Editing a nanobody against a MarR family regulator

The target was a MarR family DNA-binding transcriptional regulator from Actinomycetes.

Target sequence: MSRPEHPRHLLDREIHSPVRLSIMALLVTAEQVEFRRVRDTVEVSDSALSKHISTLESVGYVEVRKGNVDGRPRTWLSATPLGRSAYESHLAALDAIIGRP

Starting nanobody, numbered sequentially like the target: QVQLVESGGGLVQAGGSLRLSCAASRSISIFDEMGWYRQAPGKQRELVADIENNGNTNYADSVKGRFTIARDNAKNTAYLQMNSLKPEDTAVYYCNAYEGYDPENSLWGQGTQVTVSS

A model of the two together, with the target as the first chain:
Amino acid sequence: MSRPEHPRHLLDREIHSPVRLSIMALLVTAEQVEFRRVRDTVEVSDSALSKHISTLESVGYVEVRKGNVDGRPRTWLSATPLGRSAYESHLAALDAIIGRP
Amino acid sequence: QVQLVESGGGLVQAGGSLRLSCAASRSISIFDEMGWYRQAPGKQRELVADIENNGNTNYADSVKGRFTIARDNAKNTAYLQMNSLKPEDTAVYYCNAYEGYDPENSLWGQGTQVTVSS
């Protein structure tokens, strides 16, 4: 811990994307959010959202749960405990870069 | 408290058309998704069509090309235009709506009967 490193080295590569940062910011506010609610909030297409979610799922930050409501398939998205921790660490790194405590 | 009321059902001969209406007691702009379901005697309720607030639509395969769903936020009403009706379209048709795509924030109408005679 005595080794000085620039705080940019602490940024999370998978969260450091305008869209994926926005996805994580939304998902940490609730236990789960439906896929189309996330899509509409972050203003991307279905296919773009699916790709971003696959990236976040592959690193263990987001969990995907399939369900059914009145015969309609639903996809529920949640931030994992790892993802919540990674998001908070990413925000801290951003704060350090811009000089905020 | 929002209520949904269906209308426009009735008896029609095969090949005919009906337009169902689903009127809300207040603004439908709060609903991210509205839809029509149907239930025939002895069968499970099935999704017929849905429309998202952004205009995206989805249809059951059995009605594609024959049915059209629309919403008119100014009139607080959703519509189901049913063309080329078949006896197998006979059912009670229910309007429903969701806020946030969440079943806990959903509303259902009481249904309207559609009967298609051969």

All structures and changes in binding described here were predicted, not measured.

The first step was p.Asn58Tyr/p.Tyr98Glu, in the binder's CDR2 and CDR3. The starting design had no reliable placement on the target, so neither old residue had known contacts. Computationally, the edited binder bound far better, and it became the current lead. Glu98 formed salt bridges with target Arg72 and Arg74, while Tyr58 grazed target Pro73. An acid plausibly suited this arginine-rich strand region, but the two edits shared the credit.

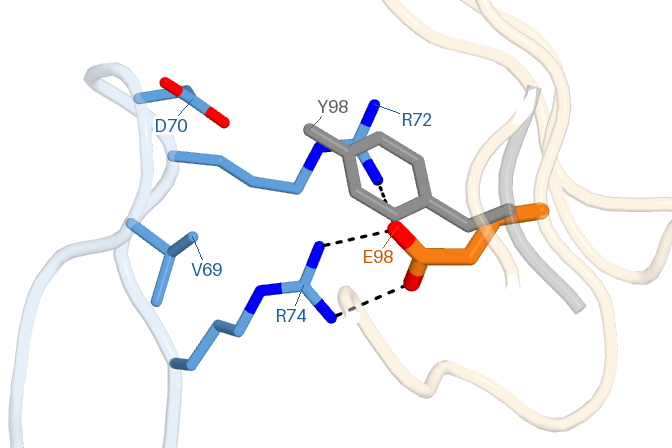
Binder edit p.Tyr98Glu near target Val69, Asp70, Arg72 and Arg74, with the old side chain gray, the new one orange and target residues blue. Each close-up shows one of several predicted models, with close polar atoms joined by dashes; some don't hold up in repeat predictions, and the text doesn't count them.

Next, p.Glu52Leu replaced a CDR2 glutamate that formed salt bridges with Arg36 and Arg39 on a target helix. The variant was predicted to engage the target far less strongly than the current lead, and was dropped. It could no longer be placed reliably. Leucine is similar in size but uncharged, so the paired arginines probably needed the carboxylate.

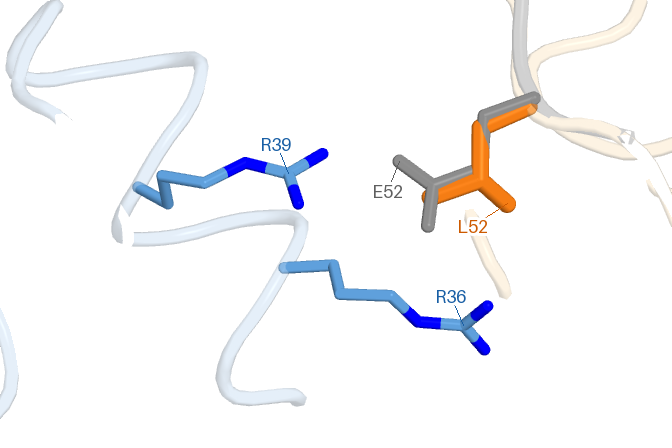
Binder edit p.Glu52Leu, overlaid on the earlier design's pose, with target Arg36 and Arg39.

The edit p.Asn56Ser shortened a CDR2 residue that only brushed target Arg39 and Asp46. It was a roughly neutral change for predicted binding, and the current lead stayed. Ser56 made no persistent contact, while binder Asp50 settled against target Arg72. The asparagine had apparently contributed little.

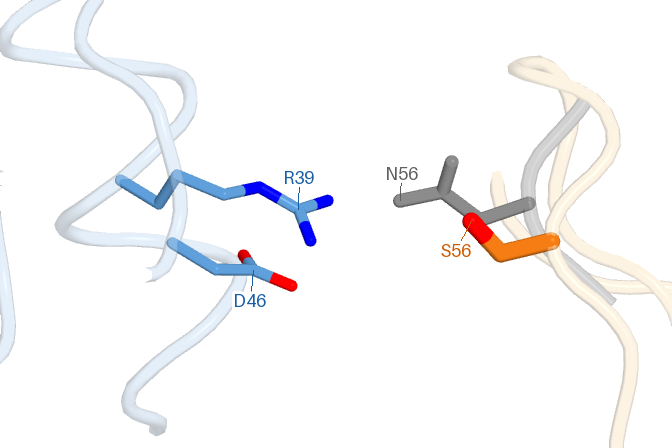
Binder edit p.Asn56Ser with target Arg39 and Asp46.

In p.Tyr58Phe/p.Tyr101Asn, two binder tyrosines changed. Tyr58 lightly touched target Pro73. Tyr101, in CDR3, lay against target Glu34, Arg36 and Arg37, hydrogen-bonded to Arg39 and Asp40, and made a backbone hydrogen bond to Arg74. Predicted binding went sharply downward, and the pair was discarded. No dependable complex emerged. Losing the well-connected ring at 101 was the likelier cause, although this step could not separate the edits.

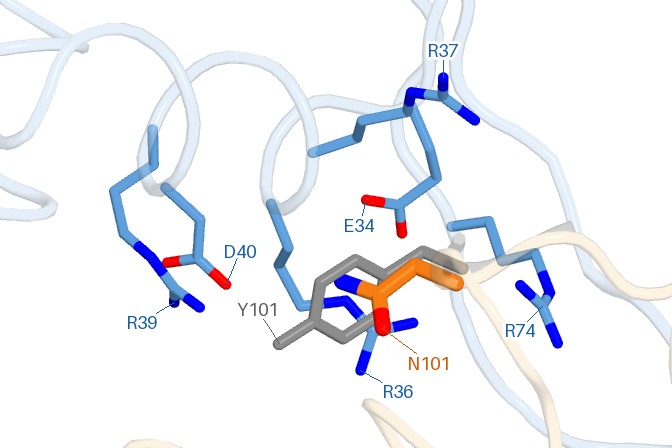
Binder edit p.Tyr101Asn, overlaid on the earlier design's pose, with target Glu34, Arg36, Arg37, Arg39, Asp40 and Arg74.

The edit p.Ser106Arg lengthened a CDR3 residue that had no lasting contact with the target. Predicted affinity rose, and this variant became the current lead. Arg106 formed a salt bridge with Asp70 in a target loop, though it also came near the like-charged target Arg74. Elsewhere, binder Glu33 gained a salt bridge with Arg74, and binder Asp50 rested against target Arg72. Reaching the acidic loop residue seemed to outweigh any repulsion.

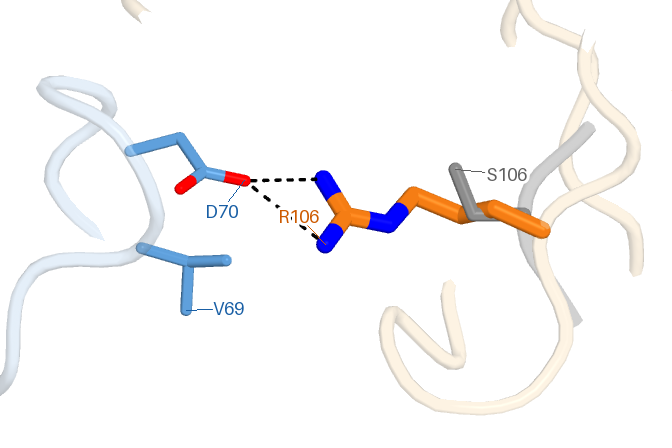
Binder edit p.Ser106Arg with target Val69 and Asp70.

The pair p.Glu52Asn/p.Asn54Asp shifted a negative charge along CDR2. Glu52 had bridged target Arg36 and Arg39, whereas Asn54 only skimmed Arg39. Computationally, this binder compared very unfavorably with the current lead and was set aside. Its position on the target became uncertain. An acid at 54 apparently could not substitute for one at 52, suggesting that placement mattered beyond net charge.

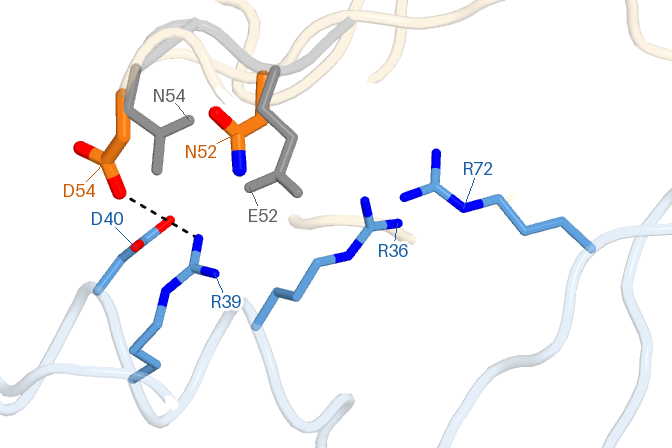
Binder edits p.Glu52Asn/p.Asn54Asp with target Arg36, Arg39, Asp40 and Arg72.

Then p.Asn56Val/p.Tyr58Val put two valines into CDR2. Asn56 lay at the fringe of target Arg39 and Asp46, and Tyr58 in the current lead rested against target Arg72 and Pro73. The variant engaged the target far less strongly in the prediction and was not kept. Val56 had no stable contact, and Val58 scarcely reached Arg72. Binder Leu47 lost its backbone-to-backbone hydrogen bond with target Asp70, and binder Pro103 left target Arg74. Since serine had been tolerated at 56, the missing ring at 58 was the stronger suspect, though valine at 56 might also have hurt.

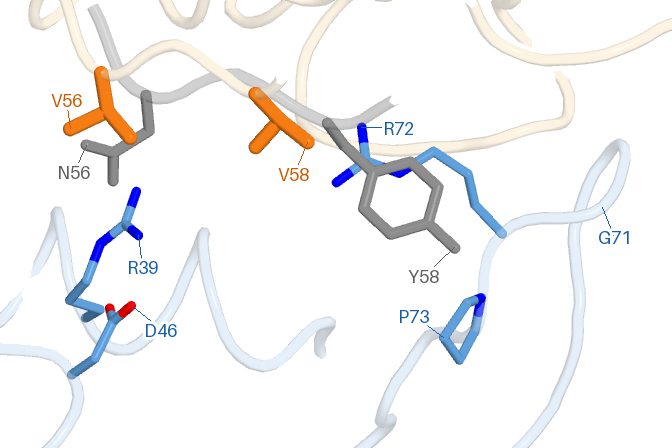
Binder edits p.Asn56Val/p.Tyr58Val with target Arg39, Asp46, Gly71, Arg72 and Pro73.

The edit p.Glu98Met removed the CDR3 acid that now paired with target Arg74. For computed binding it was about neutral, so the current lead kept its glutamate. Met98 lay against Arg74, and binder Glu33 lost its salt bridge with target Arg72. Arginine has a hydrocarbon stem as well as a charged tip, so nonpolar contact may have compensated for the missing charge.

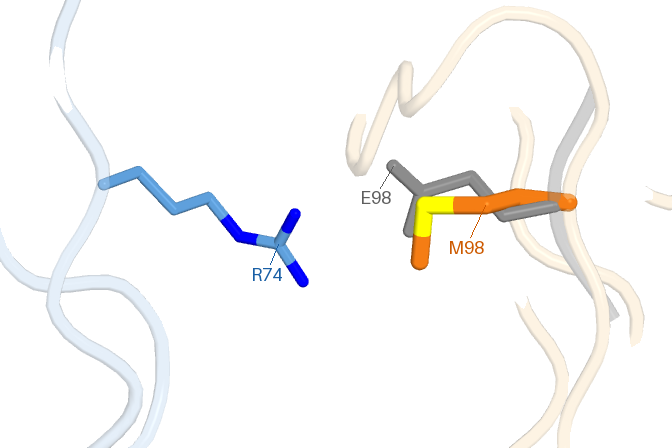
Binder edit p.Glu98Met with target Arg74.

With p.Tyr101Asp, a small acid replaced the binder ring that contacted target Glu34, Arg36 and Arg37 and hydrogen-bonded to Arg39 and Asp40. The predicted direction for binding was steeply downward, and the edit was rejected. The variant found no trustworthy placement. Despite the nearby arginines, aspartate probably offered too little surface, and it risked repulsion from Glu34 and Asp40.

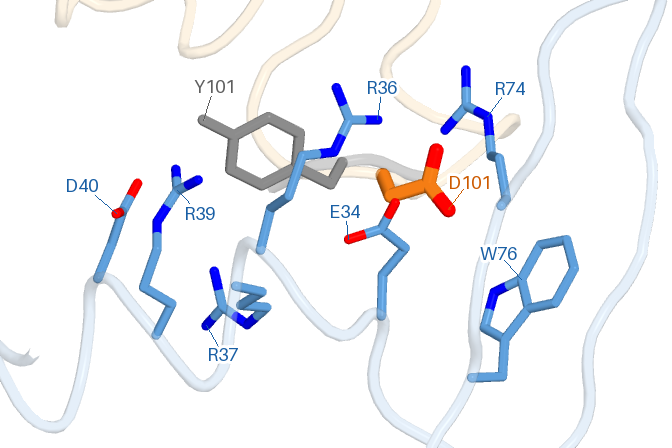
Binder edit p.Tyr101Asp, overlaid on the earlier design's pose, with target Glu34, Arg36, Arg37, Arg39, Asp40, Arg74 and Trp76.

The edit p.Tyr58Arg exchanged the CDR2 ring lying against target Arg72 and Pro73. Predicted affinity fell, and the current lead stood. Arg58 still contacted Arg72, but brought positive charge close to it. The binder also lost Glu33's salt bridge with target Arg74, Leu47's backbone bond with target Asp70 and Asp50's contact with Arg72. Losing the ring and adding repulsion may both have loosened this region.

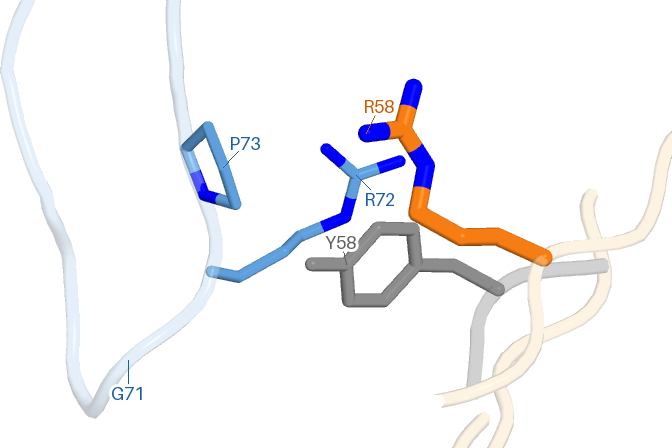
Binder edit p.Tyr58Arg with target Gly71, Arg72 and Pro73.

Next came p.Pro103Ile, at a CDR3 residue nestled against target Val69 and Arg74. Computationally, the variant bound comparably to the current lead, which was retained. Ile103 touched the same residues, suggesting that this spot called for nonpolar surface more than for proline's rigidity.

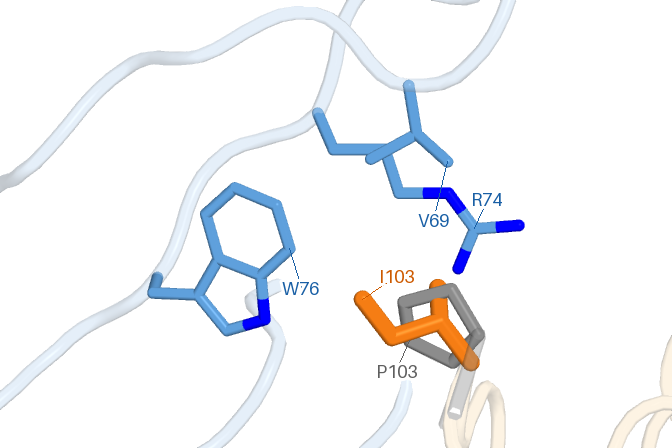
Binder edit p.Pro103Ile with target Val69, Arg74 and Trp76.

The pair p.Tyr101Phe/p.Asp102Glu altered adjacent CDR3 residues. Tyr101 leaned on target Glu34, Arg36 and Arg37 and hydrogen-bonded to Arg39 and Asp40, while Asp102 grazed target Arg74. The variant was predicted to engage the target about as strongly as the current lead, and was not adopted. Phe101 kept the ring contacts without those hydrogen bonds, and Glu102 formed a salt bridge with Arg37. The ring therefore seemed more important than its hydroxyl, although the new bridge could have masked a loss.

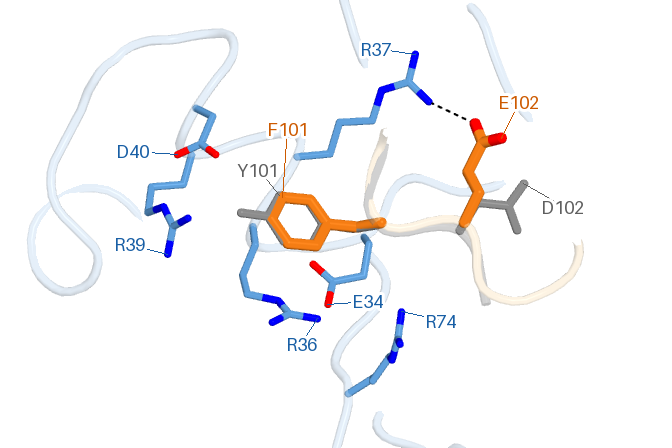
Binder edits p.Tyr101Phe/p.Asp102Glu with target Glu34, Arg36, Arg37, Arg39, Asp40 and Arg74.

In p.Glu98Trp/p.Arg106Asn, two CDR3 charges were removed. Glu98 had paired with target Arg74, and Arg106, also near Arg74, had paired with target Asp70. This was a large setback for predicted binding and went no further. No convincing complex was modelled. Because methionine had been acceptable at 98, lost charge there was an incomplete explanation. Tryptophan's bulk, the missing Asp70 bridge or both may have been responsible.

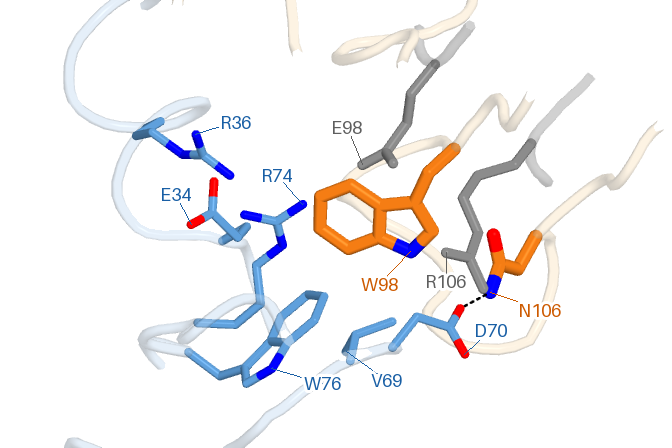
Binder edits p.Glu98Trp/p.Arg106Asn with target Glu34, Arg36, Val69, Asp70, Arg74 and Trp76.

The step p.Glu98Lys/p.Tyr101Arg made two CDR3 positions basic. Glu98 had bridged to target Arg74, and Tyr101 had contacted target Glu34, Arg36, Arg37, Arg39 and Asp40. Computed binding moved far downward, leaving the current lead in place. The variant could not be positioned with confidence. Both new charges would have faced arginines, and the ring at 101 was gone, so either edit might have sufficed.

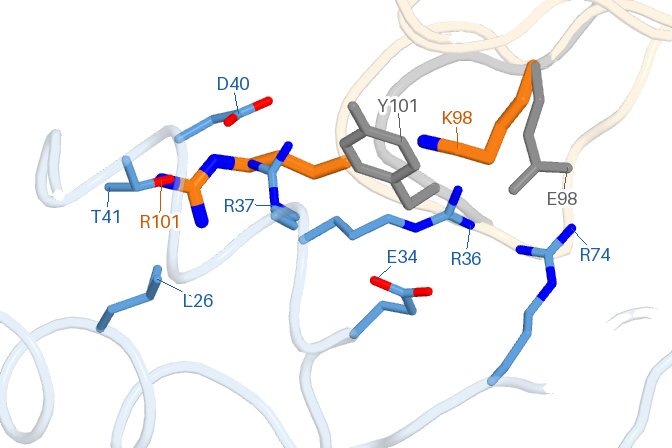
Binder edits p.Glu98Lys/p.Tyr101Arg, overlaid on the earlier design's pose, with target Leu26, Glu34, Arg36, Arg37, Asp40, Thr41 and Arg74.

The pair p.Glu52Gln/p.Gly100Tyr changed the CDR2 partner of target Arg36 and Arg39, along with a CDR3 glycine that just reached target Arg37. Predicted affinity fell steeply, and neither edit was kept. The binding arrangement was left unresolved. Glutamine retains glutamate's shape without its charge, so the result fitted a need for an acid at 52, though tyrosine at 100 could also have crowded or distorted CDR3.

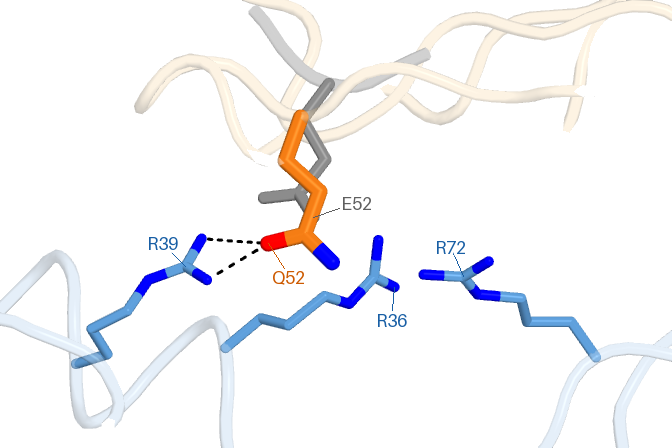
Binder edit p.Glu52Gln with target Arg36, Arg39 and Arg72.

The edit p.Tyr58Gln put a neutral, flexible side chain in place of the binder ring against target Arg72 and Pro73. Computationally, it bound less well than the current lead and was dropped. Gln58 made only glancing contact with both, and binder Leu47 lost its backbone bond with target Asp70. Valine, arginine and glutamine variants had all lost that bond, suggesting that the ring helped hold this target loop against the framework.

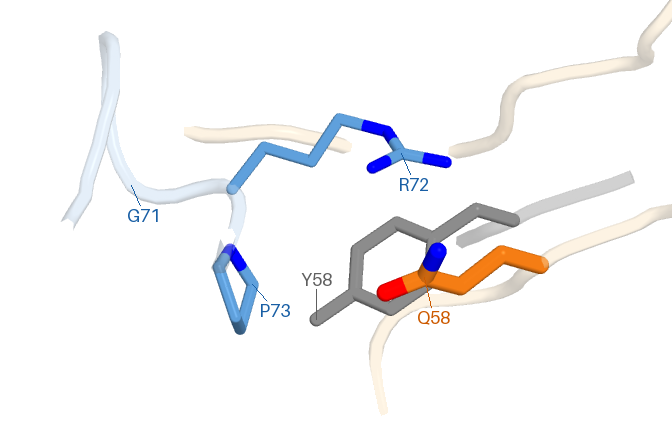
Binder edit p.Tyr58Gln with target Gly71, Arg72 and Pro73.

In CDR1, p.Asp32Gln neutralized an acid sitting near the like-charged target Asp40. The variant was predicted to engage the target far less strongly, and the current lead remained. Gln32 brushed target Arg36 and Asp40. Binder Glu52 still touched Arg36 but lost its salt bridge there, binder Tyr101 left target Glu34, and binder Leu47 lost its bond with target Asp70. New hydrogen bonds, from binder Tyr37 to the Asp70 backbone and binder Asn56 to target Asp46, apparently did not compensate. Residue 32's own contacts did not explain this wider rearrangement.

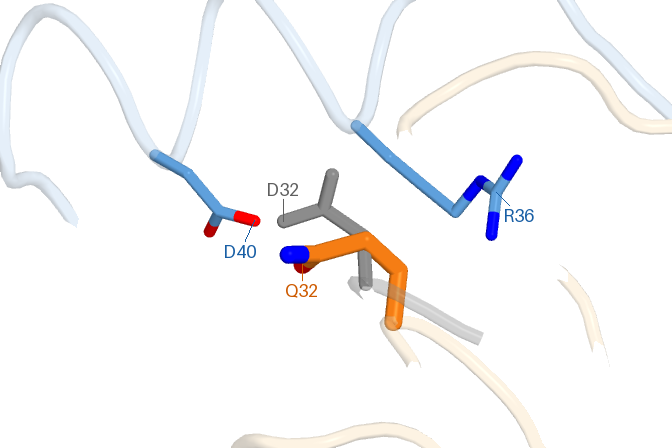
Binder edit p.Asp32Gln with target Arg36 and Asp40.

The edit p.Glu33Thr replaced a CDR1 glutamate that formed salt bridges with target Arg36, Arg72 and Arg74. It was an improvement for predicted binding and became the current lead. Thr33 only lightly touched Arg36, so the contacts did not explain the gain. Possibly the glutamate had been crowding the binder's other acids around the same arginines.

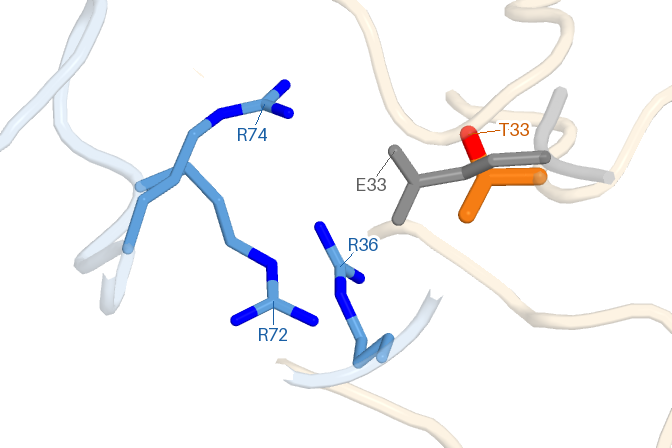
Binder edit p.Glu33Thr with target Arg36, Arg72 and Arg74.

The best design overall carried p.Glu33Thr/p.Asn58Tyr/p.Tyr98Glu/p.Ser106Arg. It was predicted to bind far better than the start, with a confidently modelled interface.

Final sequence: QVQLVESGGGLVQAGGSLRLSCAASRSISIFDTMGWYRQAPGKQRELVADIENNGNTYYADSVKGRFTIARDNAKNTAYLQMNSLKPEDTAVYYCNAEEGYDPENRLWGQGTQVTVSS

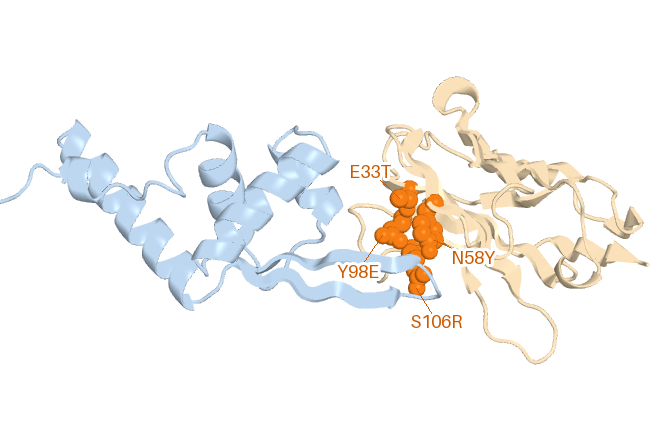
The whole final complex, with the target pale blue, the binder pale orange and side chains differing from the start as orange spheres.

The predictions favored a binder spanning two arginine-rich patches. Against the target helix, they favored glutamate at binder position 52 for Arg36 and Arg39, and an aromatic ring at 101 against Glu34, Arg36 and Arg37. Phenylalanine served there, at least alongside Glu102.

Against the target's stretch from Val69 to Trp76, they favored tyrosine at binder position 58 for Arg72 and Pro73, glutamate or methionine at 98 for Arg74, proline or isoleucine at 103, and arginine at 106 for Asp70. In the final model, binder Asp50 also paired with Arg72, while framework Tyr37 and Leu47 held Asp70, the latter through its backbone.

The predictions argued against neutralizing binder position 52, removing the rings at 58 or 101, and adding positive charge directly opposite the arginines, Arg106 being an exception with an acidic partner. They also preferred Asp32 to glutamine despite its like-charged neighbor, and Thr33 to a glutamate rich in salt bridges. Well-placed acids and aromatic surface appeared to matter more than pairing every available charge.